# Side-chain replacements in an antibody Fv modelled against a DUF6883 protein

The target is a DUF6883 domain-containing protein from Verrucomicrobia subdivision 6, possibly a single domain of it.

Target sequence: MSSHDWQIEKSKITDYLLNERHPQGKAKALWFQSHGFHRKKWRVLLNSIRALLENRESEVMTNSPFGCRIVIRGTIPTPQGNPVRIITVWQRDRQTLAPRLITAYPDRR

Starting Fv, numbered sequentially along each chain: VH: DVQLQESGPGLVKPSQSLSLTCSVTGYSISNIALWNWIRQFPGNKLEWMGYIDNDGSISYNPSLKNRVSITRDTSKNQFFLKLNSVTAEDTARYYCTRKYSGTEYWGQGTLVTVSA VL: DIVMTQSQKFMSTSVGDRVSITCKASQNINEYLAWYQQKPGQSPKLLIYSADSRSTGVPDRFTGSGSGTDFTLTINNMKSEDLADYFCQQRFTSPMTFGAGTKLELK

This is the structural model for those sequences.
């Protein structure tokens, strides 16, 4: 299954990753926004995460009875021009389904 | 409102260092943003020189061959450009900018002439 | 470095016209392109980022389009205050490089 089939839901971006009022996502949203990502242009962040999937620096998979968790690290371009390192976390609920994006955040921890 | 003002010597001799200050009002440079230096040569060509972010992380244009350094003083709300070993080719108008969330503030720019 | 080419150094136009300024990247930059306006004696002003997003306060007669390598800034209903130099800048790969500019002039 190719990486362009991986699922990045609009609501994950608009309601969480770029939502500065989200209780758990606020710090992530402010960080992405500082690099020129904007909720009104949510597809720009989607495209940066897609670019990460095409140039992965690392990929770690953890299997469980409930599926597979996939952690991908790498560098993404930003609208303001400063490349940044991020971590993305994905979940594949069944082996027949594409992974879906759970979260993304700076790789400085 | 955020305002940026460049200051420094307008004339620098070849082989010396160019040092400029960007003074920022209306926004703390420790708050989330990117703090850039950009220069414009005679003939209007623009060149990005580098940035320092709110955490102090730096990125430089590699074409400047490590001649450039950008630093800050958060207590004075200022950030600085130093360019070493200047030549006449470094004659330009130097701008400081703040970039945040698709919005930009620019200083008026300061002309620096490199001449013997 | 990514080379940004604005093939027209000068463009003649009239008030009320639709004007299109082009910019070509030497390699794919996706949508990470900005347009700047610079009037005589002033600092550059950001018009468009992310290829088609207007910066705050930019009139809607300015529109950006394109992706990949070919980009266009369009000014609908050209006004006299729009006479300026226009620069593109790629923001996909460091260093962030500019086009050489296009100057709009009256016919």
């Amino acid at each position: 299954m190719s990486s362009h089939d991986w699922q990045i839901e609009k609501s994950k971006i608009t309601d969480y990753l770029l939502n500065e009022r989200h209780p758990q996502g606020k710090a992530k949203a402010l960080w992405f926004q500082s690099h020129g990502f904007h909720r009104k242009k949510w597809r720009v962040l989607l495209n940066s995460i897609r670019a990460l999937l095409e140039n992965r620096e690392s990929e770690v998979m953890t299997n469980s009875p409930f599926g597979c968790r996939i952690v991908i690290r790498g560098t993404i371009p930003t609208p303001q021009g400063n490349p940044v390192r991020i971590i993305t976390v994905w979940q594949r609920d069944r082996q027949t389904l594409a992974p879906r994006l759970i979260t993304a955040y700076p790789d400085r921890r | 409102d955020v305002q940026l003002q460049e200051s420094g010597p307008g004339l620098v001799k070849p082989s010396q260092s160019l040092s400029l200050t960007c003074s920022v009002t209306g926004y703390s440079i420790s708050n989330i943003a990117l703090w850039n230096w950009i220069r414009q040569f005679p003939g209007n060509k623009l060149e990005w020189m580098g940035y320092i972010d709110n955490d102090g992380s730096i990125s430089y244009n590699p074409s400047l061959k490590n001649r450039v350094s950008i630093t800050r003083d958060t207590s004075k709300n200022q950030f600085f450009l130093k360019l070493n070993s200047v030549t006449a080719e470094d004659t330009a108008r130097y701008y400081c900018t703040r970039k945040y969330s698709g919005t930009e503030y620019w200083g008026q720019g300061t002309l620096v002439t490199v001449s013997a | 470095d990514i080379v940004m080419t604005q093939s027209q150094k000068f463009m003649s136009t009239s008030v009320g016209d639709r004007v299109s300024i082009t910019c070509k990247a030497s390699q794919n930059i996706n949508e990470y392109l900005a347009w700047y306006q610079q009037k005589p004696g002033q600092s550059p002003k950001l018009l468009i980022y992310s290829a088609d997003s207007r910066s705050t306060g930019v009139p809607d007669r300015f529109t950006g389009s394109g992706s990949g390598t070919d980009f266009t800034l369009t000014i609908n209903n050209m006004k006299s205050e729009d006479l300026a130099d226009y620069f593109c800048q790629q923001r996909f790969t460091s260093p962030m490089t500019f086009g050489a500019g296009t100057k709009l002039e009256l016919k």

Every structure and outcome here is computed, and none has been measured in the laboratory.

## 1. H:Y100N

The replacement H:Y100N, in CDR-H3, makes the modelled interface deteriorate relative to the parent, the best design so far. (H: and L: mark the binder's heavy and light chains; unprefixed residues are the target's.) The tyrosine rests against helical S34, and its backbone hydrogen-bonds to Q80 in a loop. Asparagine only grazes both, probably because it is too short to fill the space.

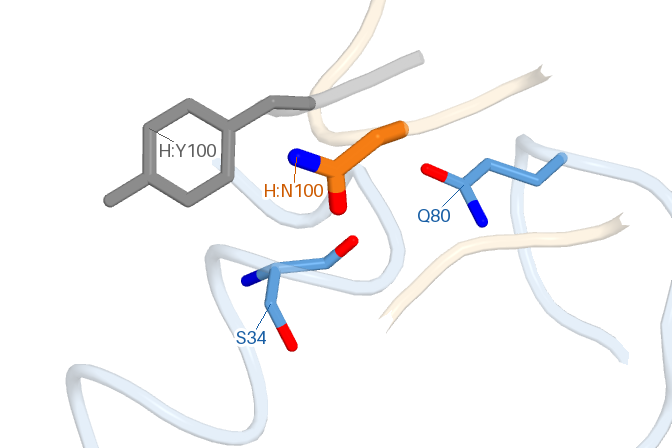
H:Y100N beside S34 and Q80, with the old side chain gray, the new one orange and target residues blue. Here and below, any dashes link polar atoms that lie close in one sampled model; only those that persist from model to model count as bonds in the text.

## 2. L:E31K

With L:E31K in CDR-L1, the modelled interface deteriorates sharply. The glutamate lies against V44 and hydrogen-bonds to N47 on a target helix, whereas the lysine variant cannot be placed reliably. Reversing the charge near basic K41 and R43 may be responsible.

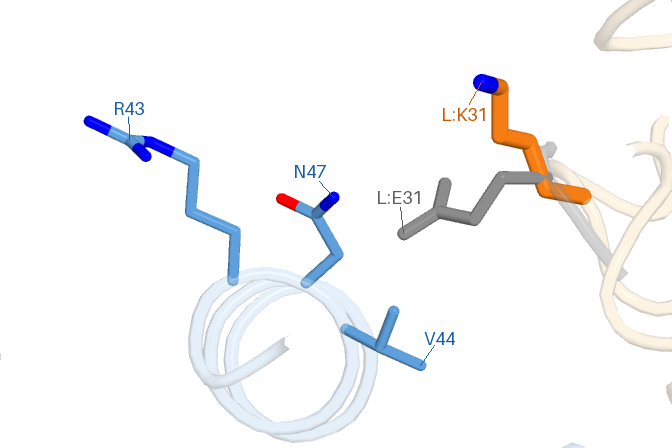
L:E31K with target residues R43, V44 and N47.

## 3. L:F92P

A large deterioration of the modelled interface follows L:F92P in CDR-L3. The phenylalanine meets P77, a favorable pairing of aromatic and proline rings. With proline, the binding mode becomes uncertain. The replacement removes the aromatic surface and restricts the backbone, and either could contribute.

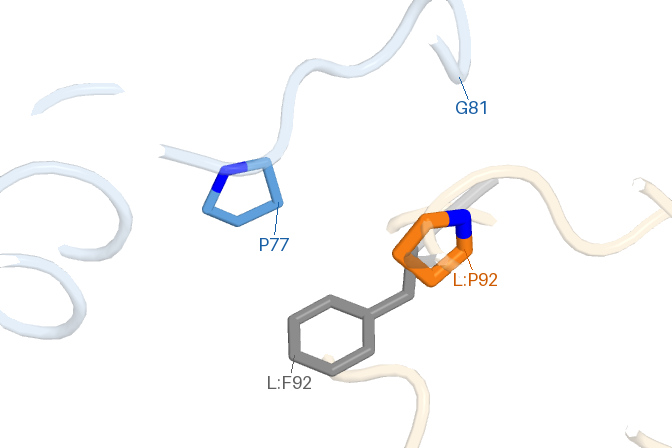
L:F92P with target residues P77 and G81.

## 4. H:Y100A

H:Y100A causes the modelled interface to deteriorate severely. No dependable arrangement of the complex emerges to compare with the tyrosine's contacts at S34 and Q80. Alanine fares worse than asparagine, suggesting that this parent relies on side-chain bulk here.

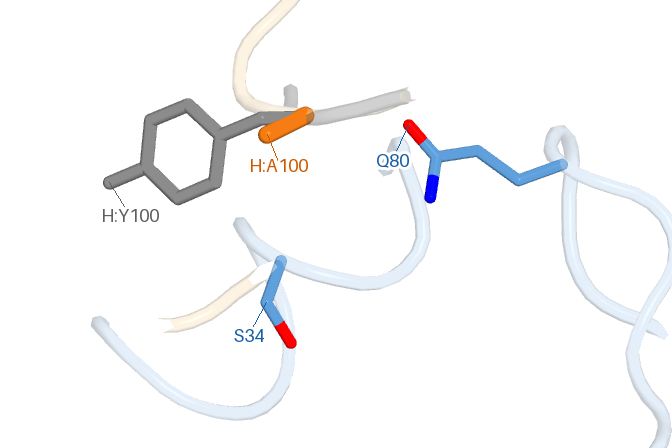
H:Y100A near S34 and Q80, with the variant laid onto the parent's pose.

## 5. L:F92G

The modelled interface deteriorates with L:F92G, though less than with proline. Glycine hardly reaches P77, and new contacts from H:I32 to L30, H:L34 to H35 and L:S94 to P83 do not compensate. Both replacements point to the value of covering P77, with proline perhaps adding backbone strain.

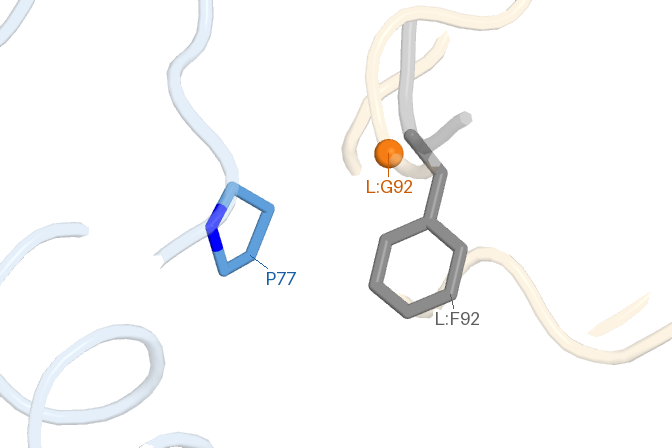
L:F92G beside target residue P77.

## 6. L:Y49F

The framework replacement L:Y49F leaves the modelled interface essentially unchanged, and the parent stays. Tyrosine only brushes G36 and H38, while phenylalanine settles against H38 and P79. The hydroxyl appears dispensable, and the closer contact brings no evident benefit.

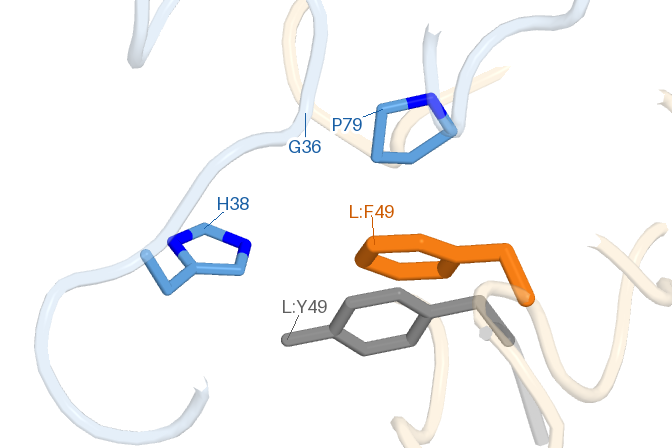
L:Y49F with target residues G36, H38 and P79.

## 7. L:Y32T

On making L:Y32T in CDR-L1, the modelled interface deteriorates greatly. The tyrosine bridges helix and loop, contacting V44, P77, T78 and P79 and hydrogen-bonding to S48. Threonine holds no lasting contact, and a new one between H:K99 and Q80 does not make up the loss. The short, branched side chain presumably cannot span the gap.

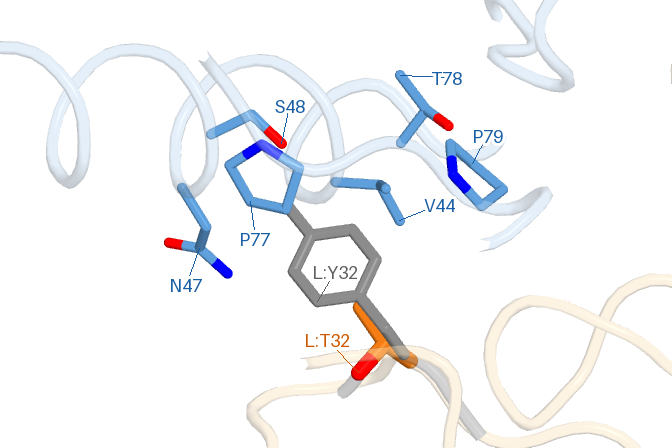
L:Y32T with target residues V44, N47, S48 and P77 to P79.

## 8. H:S57Q

H:S57Q, in CDR-H2, improves the modelled interface, and this variant becomes the parent. Neither serine nor glutamine makes persistent contact with the target, so the contacts do not explain the gain.

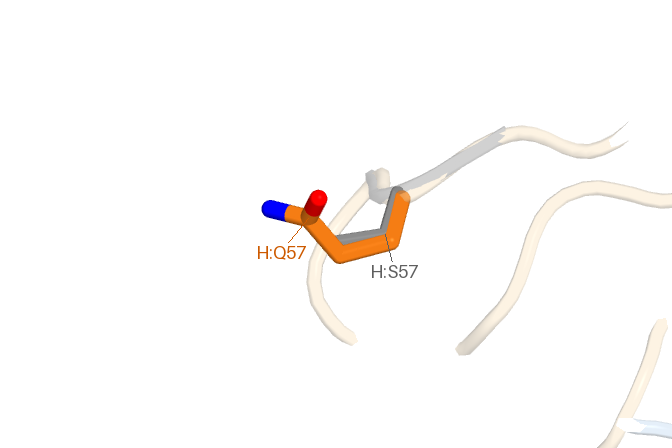
H:S57Q with the old binder laid onto the new pose and no target residue close enough to draw.

## 9. L:M96Y

Introducing L:M96Y in CDR-L3 makes the modelled interface deteriorate. Tyrosine keeps the methionine's contact with G81 and adds a hydrogen bond to its backbone. However, L:R91 loses contact with G81, and L:Y32 loses its bond to the S48 backbone. The rigid ring may displace its neighbors where flexible methionine fits among them.

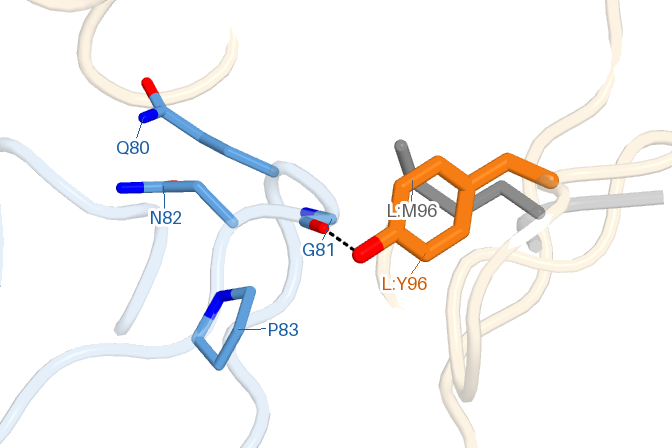
L:M96Y with target residues Q80, G81, N82 and P83.

## 10. L:S94L

The modelled interface improves with L:S94L in CDR-L3, which joins H:S57Q in the parent. Serine has no stable partner, but leucine reaches P83, and this nonpolar contact plausibly underlies the gain.

The surroundings also adjust. H:L34 now touches Q80, H:K99 hydrogen-bonds to the Q80 backbone, and L:S53 bonds to H38. The backbone bonds from H:Y100 and H:S101 to Q80 disappear, as does the bond from L:Y32 to the S48 backbone.

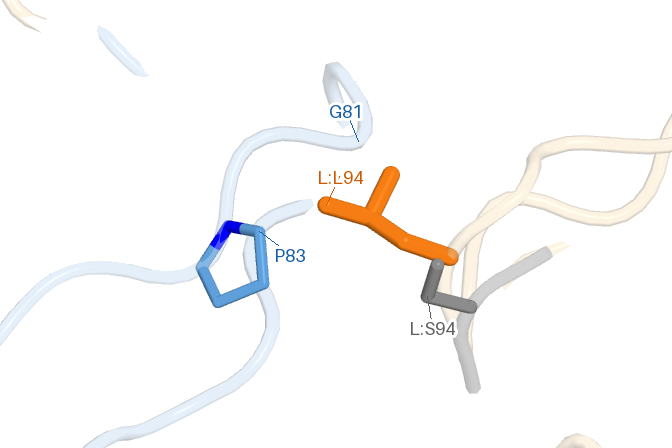
L:S94L with target residues G81 and P83.

## 11. L:Y49P

Under L:Y49P, the modelled interface deteriorates. In this parent the tyrosine contacts G36, H38 and P79, whereas proline only skims P79. L:Y32 gains a bond to the P77 backbone and L:S50 one to K41, but the L:S53 bond to H38 is lost, along with contacts from L:E31 to V44 and L:R91 to G81. Proline may distort the framework leading into CDR-L2.

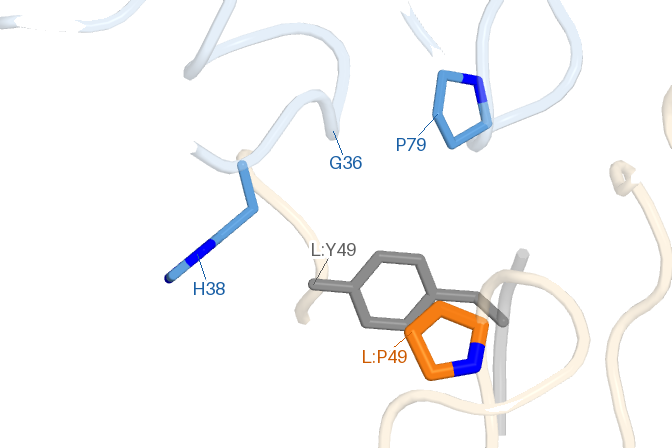
L:Y49P with target residues G36, H38 and P79.

## 12. L:Y32R

L:Y32R has no appreciable effect on the modelled interface and is not retained. Arginine keeps a hydrogen bond to S48 and trades the tyrosine's packing along P77 to P79 for bonds to the V44 and P77 backbones. H:Y100 and H:S101 regain their bonds to Q80, H:L34 leaves it, and L:Y49 takes over from L:S53 at H38. Unlike threonine, arginine seems long enough to bridge the site.

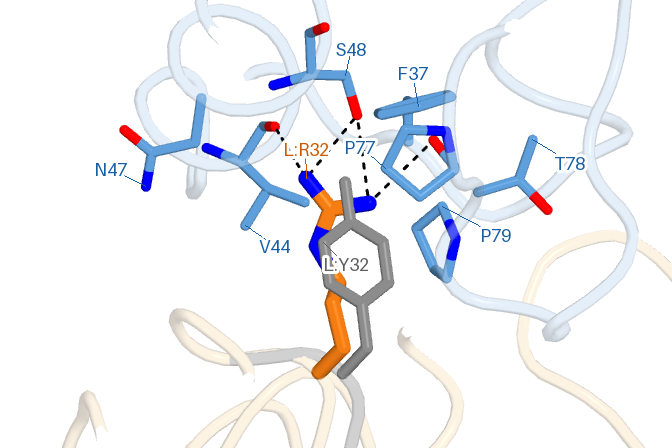
L:Y32R with target residues F37, V44, N47, S48 and P77 to P79.

## 13. L:E31K in the updated parent

L:E31K again makes the modelled interface deteriorate drastically. The glutamate's contact with V44 goes, lysine finds no regular partner, and the Fv shifts on the target. H:L34 and H:K99 release Q80, while hydrogen bonds form from H:N36 to N82, H:Y51 to the P83 backbone and H:Q57 to the D107 backbone. The same outcome in two parents supports the inference that positive charge is unwelcome here.

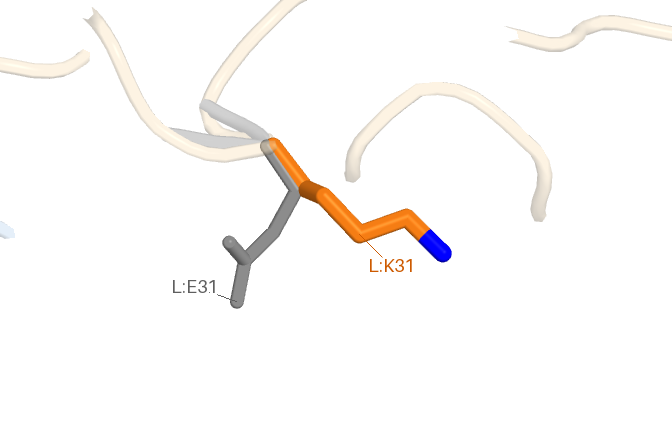
L:E31K with the old binder laid onto the new pose and no target residue near enough to draw.

## 14. H:Y100K

The modelled interface holds steady with H:Y100K, and the tyrosine is kept. Lysine touches S34 and Q80 only lightly, and H:S101 loses its packing against S34. The long side chain may substitute for the ring better than asparagine or alanine does. Alternatively, the position may matter less now that H:K99 holds Q80; the different parents leave this unresolved.

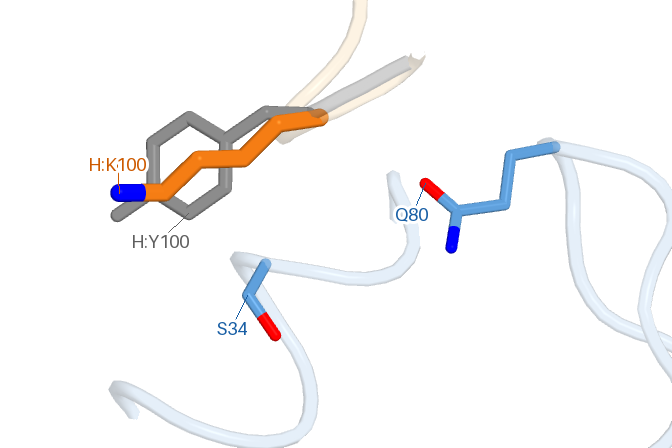
H:Y100K with target residues S34 and Q80.

## 15. L:Y32M

With L:Y32M the modelled interface improves, and the replacement is carried forward. Methionine preserves the contacts with P77, T78 and P79 while giving up the hydrogen bond to S48, which is therefore not required. Together with threonine and arginine, this suggests that reach comes first, and that a flexible nonpolar chain fits the proline-rich surface particularly well.

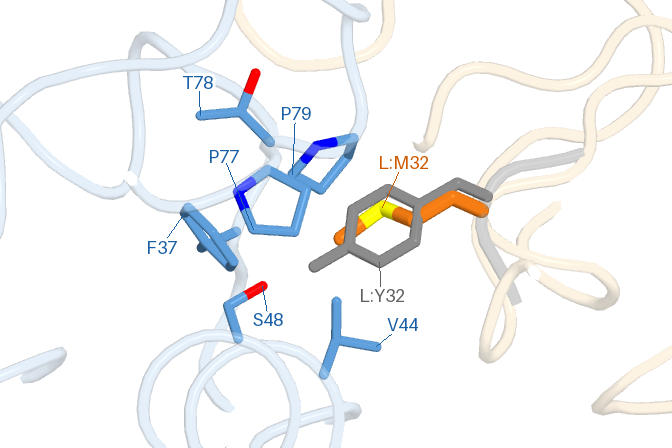
L:Y32M with target residues F37, V44, S48 and P77 to P79.

## 16. H:Y51F

H:Y51F, in CDR-H2, neither improves nor degrades the modelled interface, so the parent stands. Both rings lie against N82, which implies that the hydroxyl contributes little.

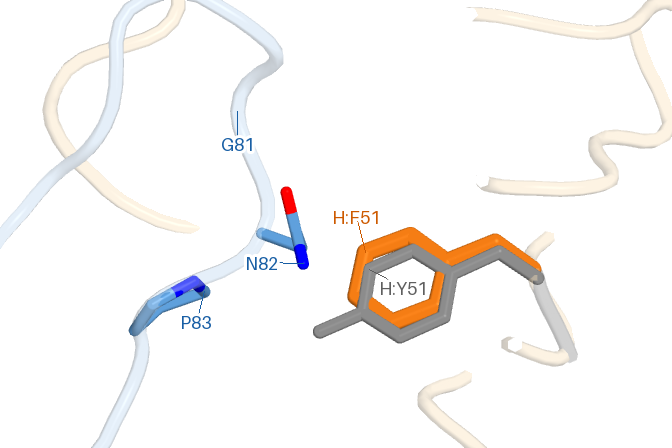
H:Y51F with target residues G81, N82 and P83.

## 17. L:Y49L

After L:Y49L the modelled interface is much as before, and the replacement is not adopted. Leucine exchanges the tyrosine's contact with H38 for one with P79. As phenylalanine is also tolerated and proline is not, a sizeable hydrophobic residue that leaves the backbone undisturbed appears sufficient.

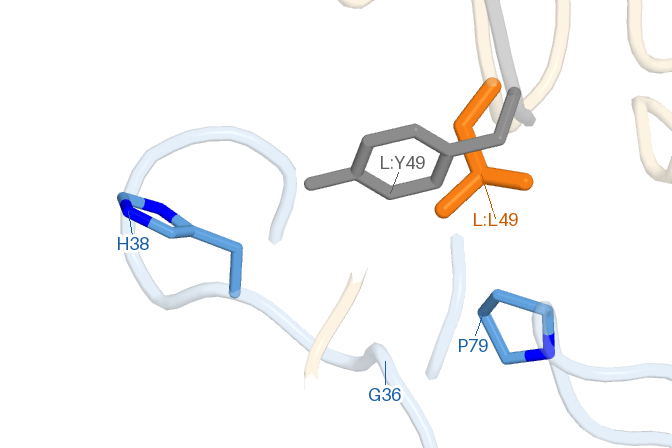
L:Y49L with target residues G36, H38 and P79.

## The resulting design and what the target favors

The best design combines H:S57Q, L:S94L and L:Y32M. Its modelled interface is greatly improved over the start and is predicted with confidence.

Final Fv: VH: DVQLQESGPGLVKPSQSLSLTCSVTGYSISNIALWNWIRQFPGNKLEWMGYIDNDGQISYNPSLKNRVSITRDTSKNQFFLKLNSVTAEDTARYYCTRKYSGTEYWGQGTLVTVSA VL: DIVMTQSQKFMSTSVGDRVSITCKASQNINEMLAWYQQKPGQSPKLLIYSADSRSTGVPDRFTGSGSGTDFTLTINNMKSEDLADYFCQQRFTLPMTFGAGTKLELK

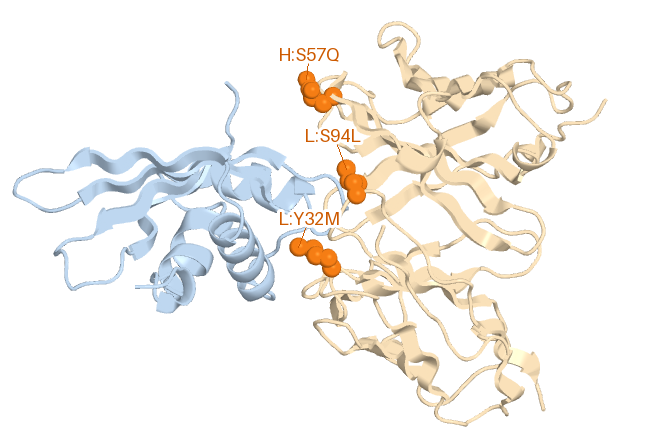
The final complex, with the target pale blue, the binder pale orange and the side chains that differ from the start as orange spheres.

The predictions favor nonpolar coverage of the target loop from P77 to P83: methionine at L:32 along P77 to P79, phenylalanine at L:92 on P77, methionine at L:96 on G81 and leucine at L:94 on P83. Either tyrosine or phenylalanine at H:51 serves against N82. L:R91 and H:K99 hydrogen-bond to the backbone of P79 and Q80, and H:L34 contacts Q80 and N82, although these three positions are untested.

Around this loop, the predictions favor glutamate at L:31 against V44 and N47, near the untested salt bridge between L:D52 and K41. A large side chain suits H:100 beside S34, and tyrosine, phenylalanine or leucine suits L:49 near H38 and P79. Glutamine is preferred to serine at H:57 for no visible reason.

The replacements to avoid, on these predictions, are lysine at L:31, short side chains at L:32 and H:100, glycine or proline at L:92, proline at L:49 and tyrosine at L:96. An added hydrogen bond does not ensure a better modelled interface, and the two gains with an apparent explanation both place an aliphatic side chain against the target's prolines.